# Fitting a nanobody to a DUF3486 protein

An arginine sits on a helix of this target, a DUF3486 family protein from Burkholderiales, with acidic and hydrophobic neighbors close by. All structures and binding effects described here are computed, not measured.

Target: MDAPALPPDEVGPQLEGKAKAIGDLDSLVQALLTALPASKPWQRQLRMHLADVDRVSQVLRLVVAMGRSEQEVNQAAGELLAAMRAAKASVNGGRADMGTKAAASLGFNLAQKVVASLSK

Starting nanobody: QVQLVESGGGLVQAGGSLRLSCAASGRLDSSYIVGWFRQAPGKEREIVGAILSPGGRTYYADSVRGRVTISRDYAQNTVYLQMNSLKPEDTAVYYCAALRRGYGFRYSSPSDDLYWGQGTQVTVSS

Predicted structure:
């Protein structure tokens, strides 16, 4: 039995745009995880949510790069948005500094862009 | 550059176990996410699971959750897929893929960050 064909090796604008949207979010999440200490309970909670965002975003990158079905991509994208919404909610109105709250809001906006880029 | 070779496939009866290996010839350090995919005849390729860096967190598709474990050995430059309680529907060619974690806006060429092998056949008989 012949091996199944791998995804096309063409690097089109669509794949590049999807990779960029996911990469922008990944860059922000990694920056937050690097800068955020774990000494306070709210910091540890936010780090938990960001770790979930990181996990789903990396799975999503793999799924997109491997040319997976629209259903699998959309499910992972929805999980990504939900994880980032939880991260934002965990710092809203709480003890986080304004910079951290703004970064979480930016993260949620980037997650929305990822979902939009994958739905077209 | 990373070259990946899957091994460990074969014929096994339902209920049996297999361990697949994904050996890398280049550095497969903590900057790489490694995933396992499979494609059954006449079906689209689907994710089986992945092991993330750093920290070794894992992800498993619902169809295999509880029956598979992915582990990573940095010293051996190898990622493993342990499959238990195998079913005929697990019959497929299994591929590993490695994706380098991005550098923010430096995702200008995703194909340079993604590597995958030629696959190993797993056949589960009833």
């Amino acid at each position: 039995m012949d091996a199944p064909a791998l995804p096309p090796d063409e690097v089109g604008p669509q794949l590049e745009g999807k990779a960029k949207a996911i990469g922008d979010l990944d860059s922000l999440v990694q920056a937050l995880l690097t800068a955020l200490p774990a000494s306070k309970p709210w910091q540890r909670q936010l780090r938990m949510h960001l770790a979930d965002v990181d996990r789903v975003s990396q799975v999503l990158r793999l799924v997109v790069a491997m040319g997976r079905s629209e259903q699998e991509v959309n499910q992972a994208a929805g999980e990504l948005l939900a994880a980032m919404r939880a991260a934002k909610a965990s710092v809203n109105g709480g003890r986080a500094d304004m910079g951290t709250k703004a970064a979480a809001s930016l993260g949620f906006n980037l997650a929305q862009k990822v979902v939009a880029s994958l739905s077209k | 550059q990373v070259q990946l070779v899957e091994s460990g496939g074969g014929l096994v009866q339902a209920g049996g176990s297999l361990r697949l290996s994904c050996a890398a010839s280049g550095r497969l350090d903590s900057s790489y996410i490694v995933g396992w995919f499979r494609q059954a005849p006449g079906k689209e390729r689907e994710i089986v699971g992945a092991i993330l860096s750093p920290g070794g967190r894992t992800y498993y598709a619902d169809s295999v959750r509880g029956r598979v474990t992915i582990s990573r050995d940095y010293a051996q430059n190898t990622v493993y897929l342990q499959m238990n309680s195998l079913k005929p529907e697990d019959t497929a060619v299994y591929y590993c893929a490695a994706l380098r974690r991005g550098y923010g806006f430096r995702y200008s060429s995703p194909s340079d960050d993604l590597y995958w092998g030629q696959g190993t056949q797993v056949t589960v008989s009833s």

That arginine is the target's Arg61. Numbering is sequential along each chain, not an antibody scheme. Each trial mutates the best nanobody so far, called the baseline, and the residues it contacts are always the target's.

## Trial 1: Ser53Glu/Leu99Tyr

Ser53 in CDR2 grazes the target's Gln58, while Leu99 in CDR3 rests on Arg61 and Leu62. What do larger side chains do?

Prediction: The rank holds steady, and the baseline stays. Glu53 makes a backbone hydrogen bond to Gln58 and Tyr99 keeps leucine's partners, suggesting that both fit here.

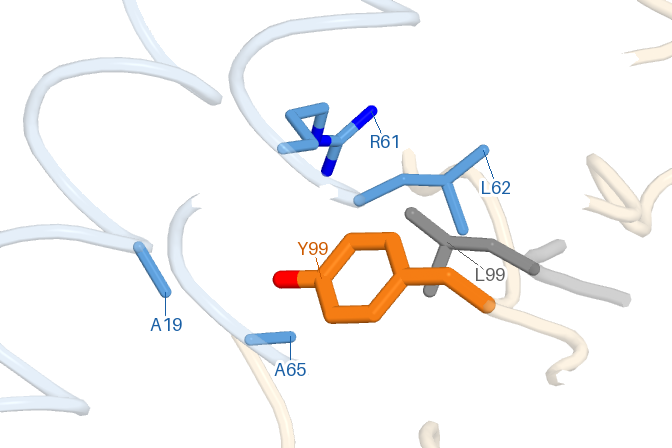
Leu99Tyr beside Arg61 and Leu62, with the old side chain gray, the new one orange and target residues blue. Throughout, dashed lines are the polar contacts of just the one model drawn; the text goes by what most predictions agree on, which may be fewer bonds.

## Trial 2: Gly104Asp/Tyr107Arg

In CDR3, Gly104 brushes the target's Gly23 and Ser27. Tyr107 touches Ala19 and Gly23 and hydrogen-bonds to Asp26 and Arg61. What if both become charged?

Prediction: Computed binding is about level, so neither is kept. The nanobody shifts, and neither new residue holds a contact. Fresh packing of its Phe105 against Ala19 may compensate.

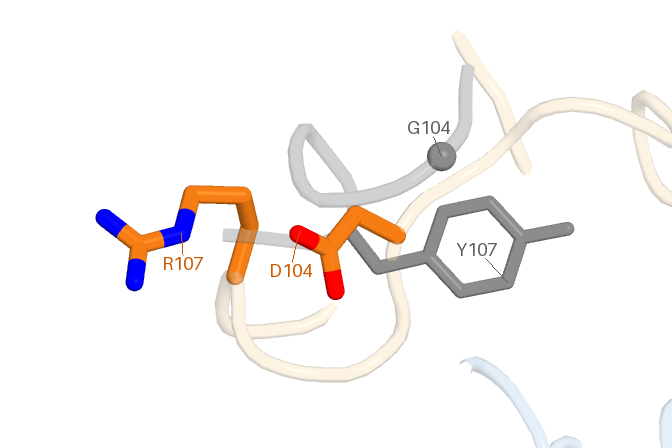
Gly104Asp/Tyr107Arg, with the old binder overlaid on the new pose.

## Trial 3: Leu52Arg/Ser111Gly

Leu52 in CDR2 lies against the target's Arg55 and Gln58, and Ser111 in CDR3 skims Val11. How do arginine and glycine compare?

Prediction: The variant ranks worse. It cannot be placed reliably, so repulsion from Arg55 is only a plausible guess.

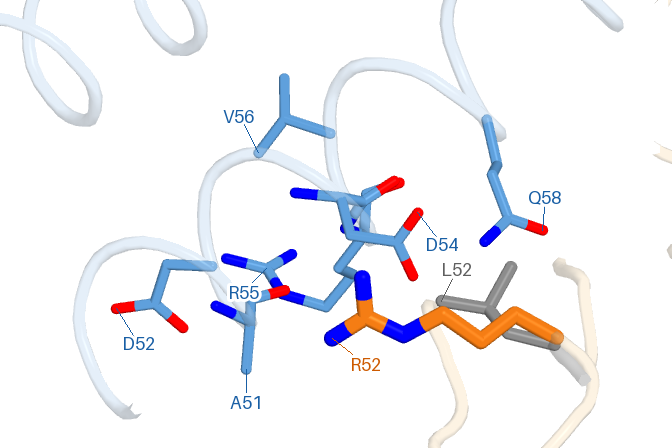
Leu52Arg, overlaid on the earlier pose, near target Asp54, Arg55 and Gln58.

## Trial 4: Tyr59Ser/Ser108Pro

Tyr59 in CDR2 leans on the target's Val59, while Ser108 in CDR3 has no regular partner. What follows from serine and proline?

Prediction: The pair is predicted to improve binding and enters the baseline. Ser59 hydrogen-bonds to Arg55, Pro108 brushes Ala19, and the nanobody's framework gains contacts with Val63 and Met66. A smaller side chain may allow closer seating, or proline may steady the loop.

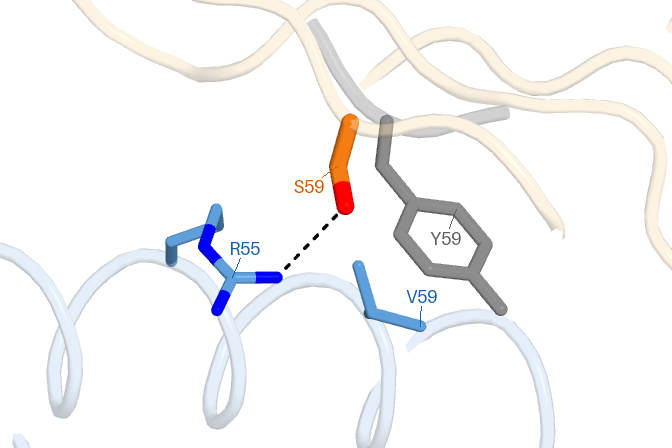
Tyr59Ser beside target Arg55 and Val59.

## Trial 5: Ile33Ser/Gly102Asn

Ile33 in CDR1 presses against the target's Gln58, and Gly102 in CDR3 has no lasting contact. What if both turn polar?

Prediction: Computed binding goes down. The pose moves, Ser33 only grazes Gln58 and Leu62, and Asn102 finds no partner. Lost isoleucine packing is the likely cost.

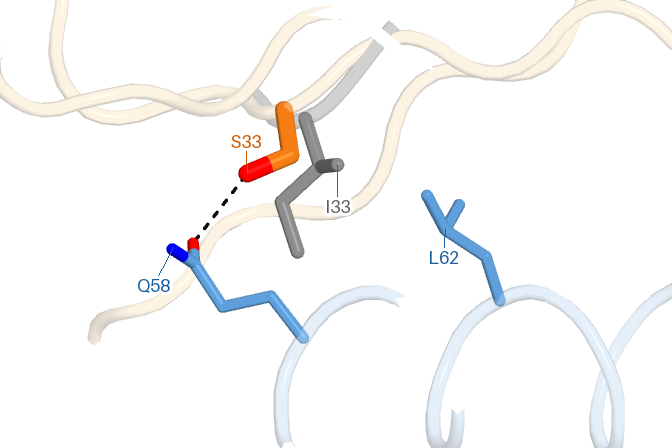
Ile33Ser beside target Gln58 and Leu62.

## Trial 6: Gly104Tyr/Arg106Tyr

Neither CDR3 residue steadily touches the target in this baseline. What do two tyrosines change?

Prediction: The design ranks better and becomes the baseline. In a shifted pose, Tyr104 covers the target's Ile22, Gly23 and Arg61 and hydrogen-bonds to Asp26, while Tyr106 meets Ala19. The rings probably help by burying helix surface.

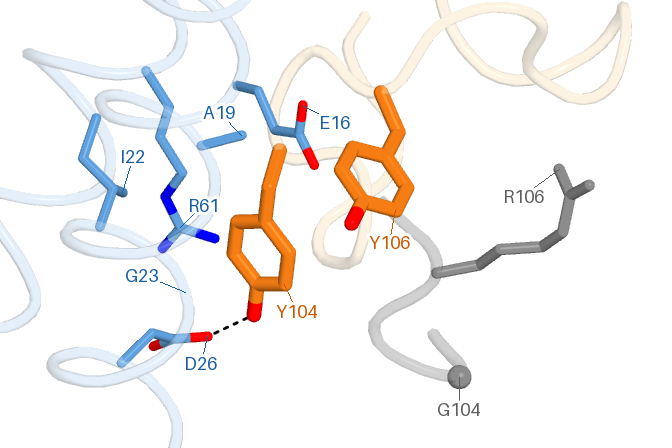
Gly104Tyr/Arg106Tyr near target Ala19, Ile22, Asp26 and Arg61, with the old binder overlaid on the new pose.

## Trial 7: Arg101Glu/Tyr106Trp

Arg101 in CDR3 forms salt bridges with the target's Asp26 and Asp54 but sits near positive Arg61. Tyr106 touches Ala19. How do a reversed charge and a bigger ring fare?

Prediction: They are expected to reduce affinity. Glu101 loses both bridges and merely skims Arg61, while Trp106 moves to Val64. The two aspartates probably favor a positive partner.

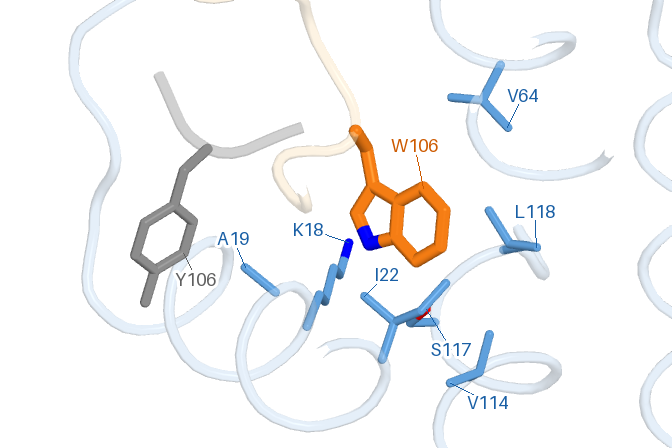
Tyr106Trp near target Ala19, Ile22 and Val64, with the old binder overlaid on the new pose.

## Trial 8: Leu52Val/Phe105Arg

Leu52 contacts the target's Arg55 and Gln58, while Phe105 in CDR3 nestles among Ile22, Arg61, Val64 and Ala65. What if one shrinks and the other gains a charge?

Prediction: This is predicted to destabilize the complex. The pose changes, and Val52 keeps its partners, but Arg105 only brushes Glu16 and Ala19. The largely hydrophobic patch it leaves likely disfavors charge.

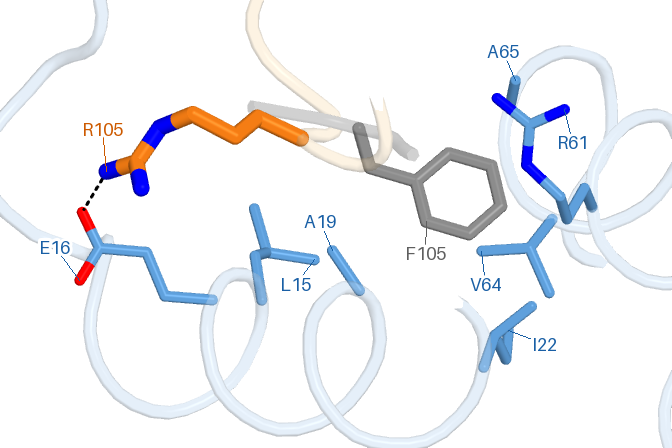
Phe105Arg with target Glu16, Ala19, Ile22 and Val64.

## Trial 9: Val34Thr/Ser59Ile

Val34 in CDR1 scarcely reaches the target's Leu62, and Ser59 hydrogen-bonds to Arg55. What does switching their polarities do?

Prediction: The variant ranks worse. Thr34 holds no contact. Ile59 touches Arg55 and Val59 without the hydrogen bond, and the nanobody's Arg57 loses its bonds to Ala51 and Asp54. Those polar losses may outweigh the added packing.

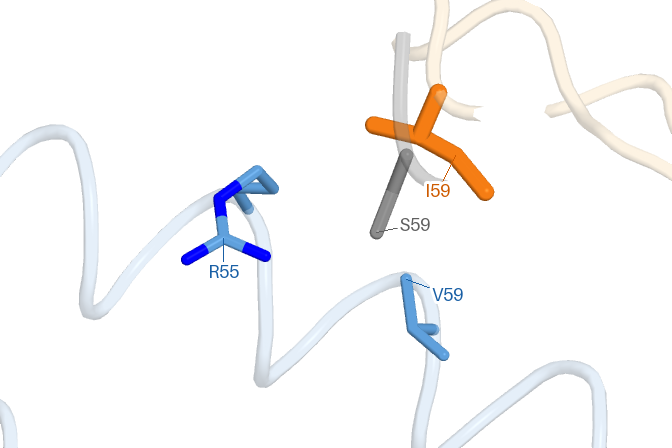
Ser59Ile beside target Arg55 and Val59.

## Trial 10: Ser53Tyr/Leu99Phe

Ser53 now makes a backbone hydrogen bond to the target's Gln58, and Leu99 sits against Arg61, Leu62 and Ala65. How do aromatic replacements fare?

Prediction: Computed binding goes down sharply. No dependable pose emerges to explain why. Crowding is possible, though position 99 accepts a ring in trial 1.

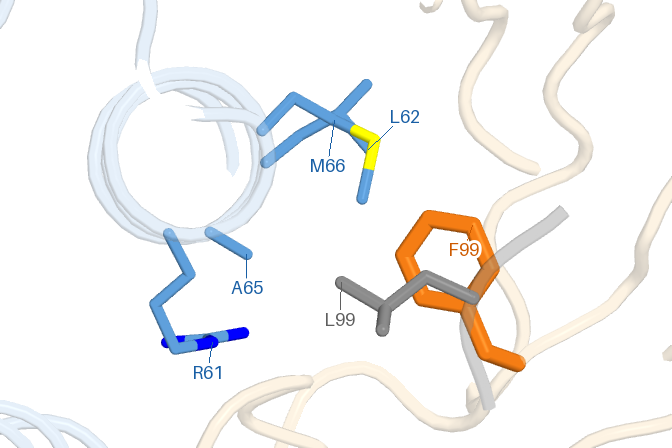
Leu99Phe with target Arg61, Leu62, Ala65 and Met66.

## Trial 11: Ser59Tyr/Tyr104Asp

Ser59 bonds to the target's Arg55, while Tyr104 spans Ile22, Gly23, Asp26 and Arg61. What if the first reverts and the second turns acidic?

Prediction: The pair is predicted to impair binding. Tyr59 trades Arg55 for Val59, and Asp104 disengages, perhaps too short and repelled by Asp26. Either loss could matter.

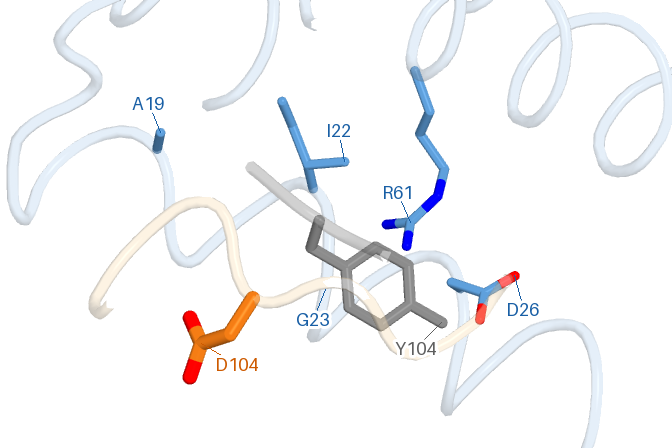
Tyr104Asp with target Ile22, Gly23, Asp26 and Arg61.

## Trial 12: Arg57Asn/Phe105Met

Arg57 in CDR2 bonds to the backbone of the target's Ala51 and pairs with Asp54. Phe105 occupies the patch around Ile22 and Val64. What do asparagine and methionine offer?

Prediction: The design ranks far worse. The nanobody shifts, and neither replacement holds a contact. Asparagine presumably lacks the needed charge and reach, and methionine the flat face.

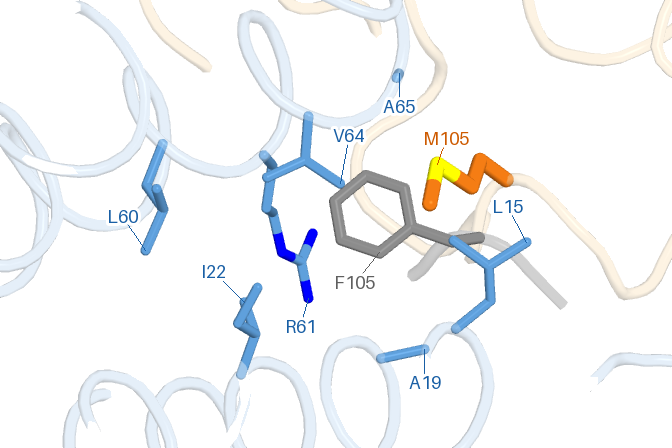
Phe105Met with target Ile22, Leu60, Arg61 and Val64.

## Trial 13: Tyr103Phe/Tyr104Phe

Tyr103 in CDR3 lightly touches the target's Pro7, Arg61 and Ala65, and Tyr104 hydrogen-bonds to Asp26. What happens without their hydroxyls?

Prediction: Expected affinity hardly moves, and the baseline keeps its tyrosines. Phe103 grazes Ala65, while Phe104 settles against Ala19, Ile22, Arg61 and Val64. The ring at 104 seems more important than its hydrogen bond.

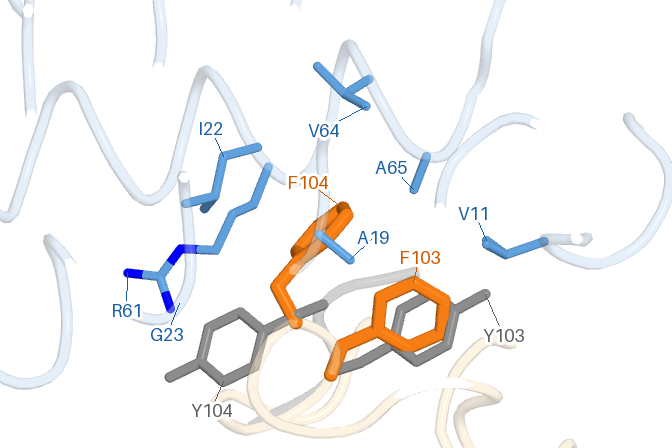
Tyr103Phe/Tyr104Phe with target Ile22, Arg61, Val64 and Ala65.

## Trial 14: Leu99Tyr/Tyr115Gln

Leu99 contacts the target's Arg61, Leu62 and Ala65, while Tyr115 in CDR3 has no steady partner. How do tyrosine and glutamine compare?

Prediction: They are predicted to destabilize the complex greatly. The pose shifts, Tyr99 misses Leu62, and the nanobody's Tyr104 loses its bond to Asp26. Gln115 makes no contact. Since Leu99Tyr is tolerated in trial 1, the remodeled loop or the accompanying mutation may explain the difference.

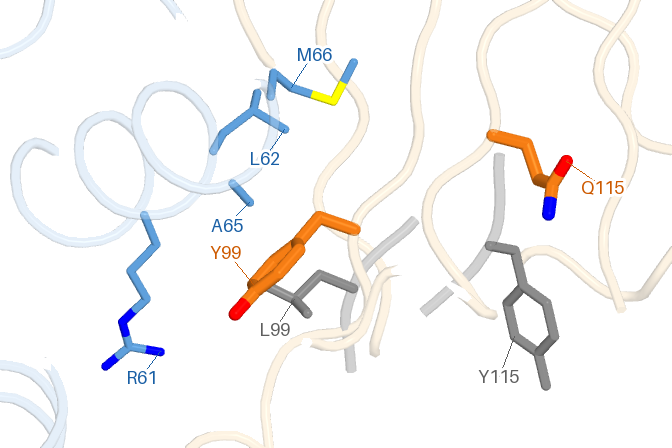
Leu99Tyr/Tyr115Gln with target Arg61, Leu62, Ala65 and Met66.

## Trial 15: Leu99Trp/Tyr107Leu

Leu99 has those same partners, and Tyr107 now rests on the target's Val11. What if the first grows and the second shrinks?

Prediction: A large drop in affinity is expected. Tryptophan may be too bulky, but without a trustworthy pose the cause remains open.

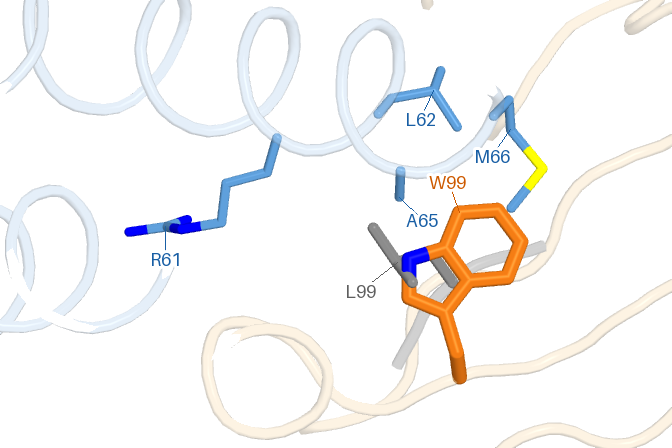
Leu99Trp with target Arg61, Leu62, Ala65 and Met66.

## Trial 16: Ser53Pro/Tyr104Asp

Ser53's backbone bonds to the target's Gln58, and Tyr104 lies over Ile22, Gly23, Asp26 and Arg61. What do proline and aspartate do?

Prediction: This variant ranks far worse. Pro53 just reaches Asp54, and Asp104 only skims Ala19. Losing the backbone bond probably compounds the loss of the ring.

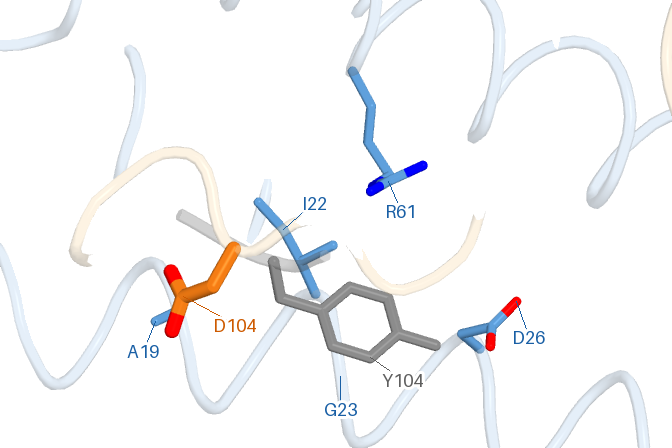
Tyr104Asp with target Ala19, Ile22, Asp26 and Arg61.

## Trial 17: Arg57Ser/Phe105Gly

Arg57 engages the target's Ala51 and Asp54, and Phe105 the patch around Val64. What comes of trimming both?

Prediction: Computed binding goes down. In an altered pose, Ser57 holds no contact and Gly105 only brushes Ser27. The missing salt bridge and ring are again the likely causes, though their effects cannot be separated.

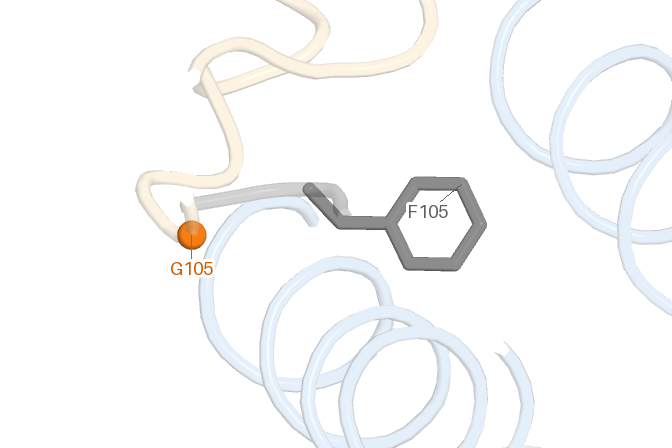
Phe105Gly, with the old binder overlaid on the new pose.

## Trial 18: Gly102Asn/Tyr107Lys

Gly102 has no regular partner, and Tyr107 touches the target's Val11. How do asparagine and lysine fare?

Prediction: The pair is expected to enhance affinity and joins the baseline. Asn102 only grazes Asp26 and Lys107 holds no contact, so direct interactions explain little. The benefit may be indirect: the nanobody's Tyr103 now packs against Ala65, while its Phe105 exchanges Ala65 for Leu118.

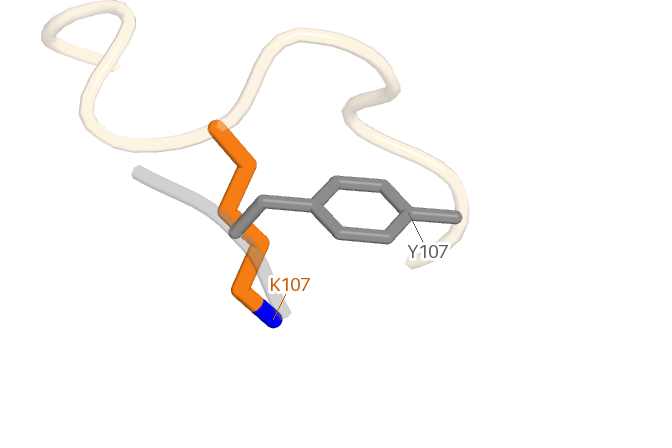
Tyr107Lys, with the old binder overlaid on the new pose.

## The resulting design

The best design carries Tyr59Ser/Gly102Asn/Gly104Tyr/Arg106Tyr/Tyr107Lys/Ser108Pro. It ranks far better than the start, and its interface is confidently predicted.

Final nanobody: QVQLVESGGGLVQAGGSLRLSCAASGRLDSSYIVGWFRQAPGKEREIVGAILSPGGRTSYADSVRGRVTISRDYAQNTVYLQMNSLKPEDTAVYYCAALRRNYYFYKPSPSDDLYWGQGTQVTVSS

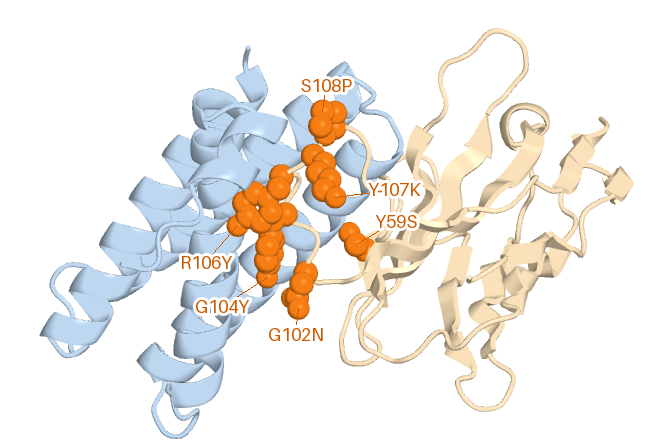
The final complex, with the target pale blue, the binder pale orange and mutated side chains as orange spheres.

## What this target wants

Because mutations come in pairs, preferences at single positions are inferences. The predictions favor aromatic rings in CDR3: tyrosine or phenylalanine at 104 against the target's Ile22 and Arg61, phenylalanine at 105 beside Val64, and tyrosine at 106 on Ala19.

They also favor arginines at binder positions 57 and 101, both reaching the target's Asp54 and the latter Asp26. Serines suit 59, which bonds to Arg55, and 53, whose backbone bonds to Gln58. The binder's aliphatic Ile33 and Leu52 cover Gln58, and its Leu99 fits against Arg61, Leu62 and Ala65. Framework Phe37 and Trp116, never varied, cover the target's Met66.

The predictions argue against replacing the rings at 104 or 105 with charged side chains, removing either arginine, or putting serine at 33, arginine at 52 or proline at 53. Bulk at 59 is disfavored, and aromatics at 99 are at best neutral.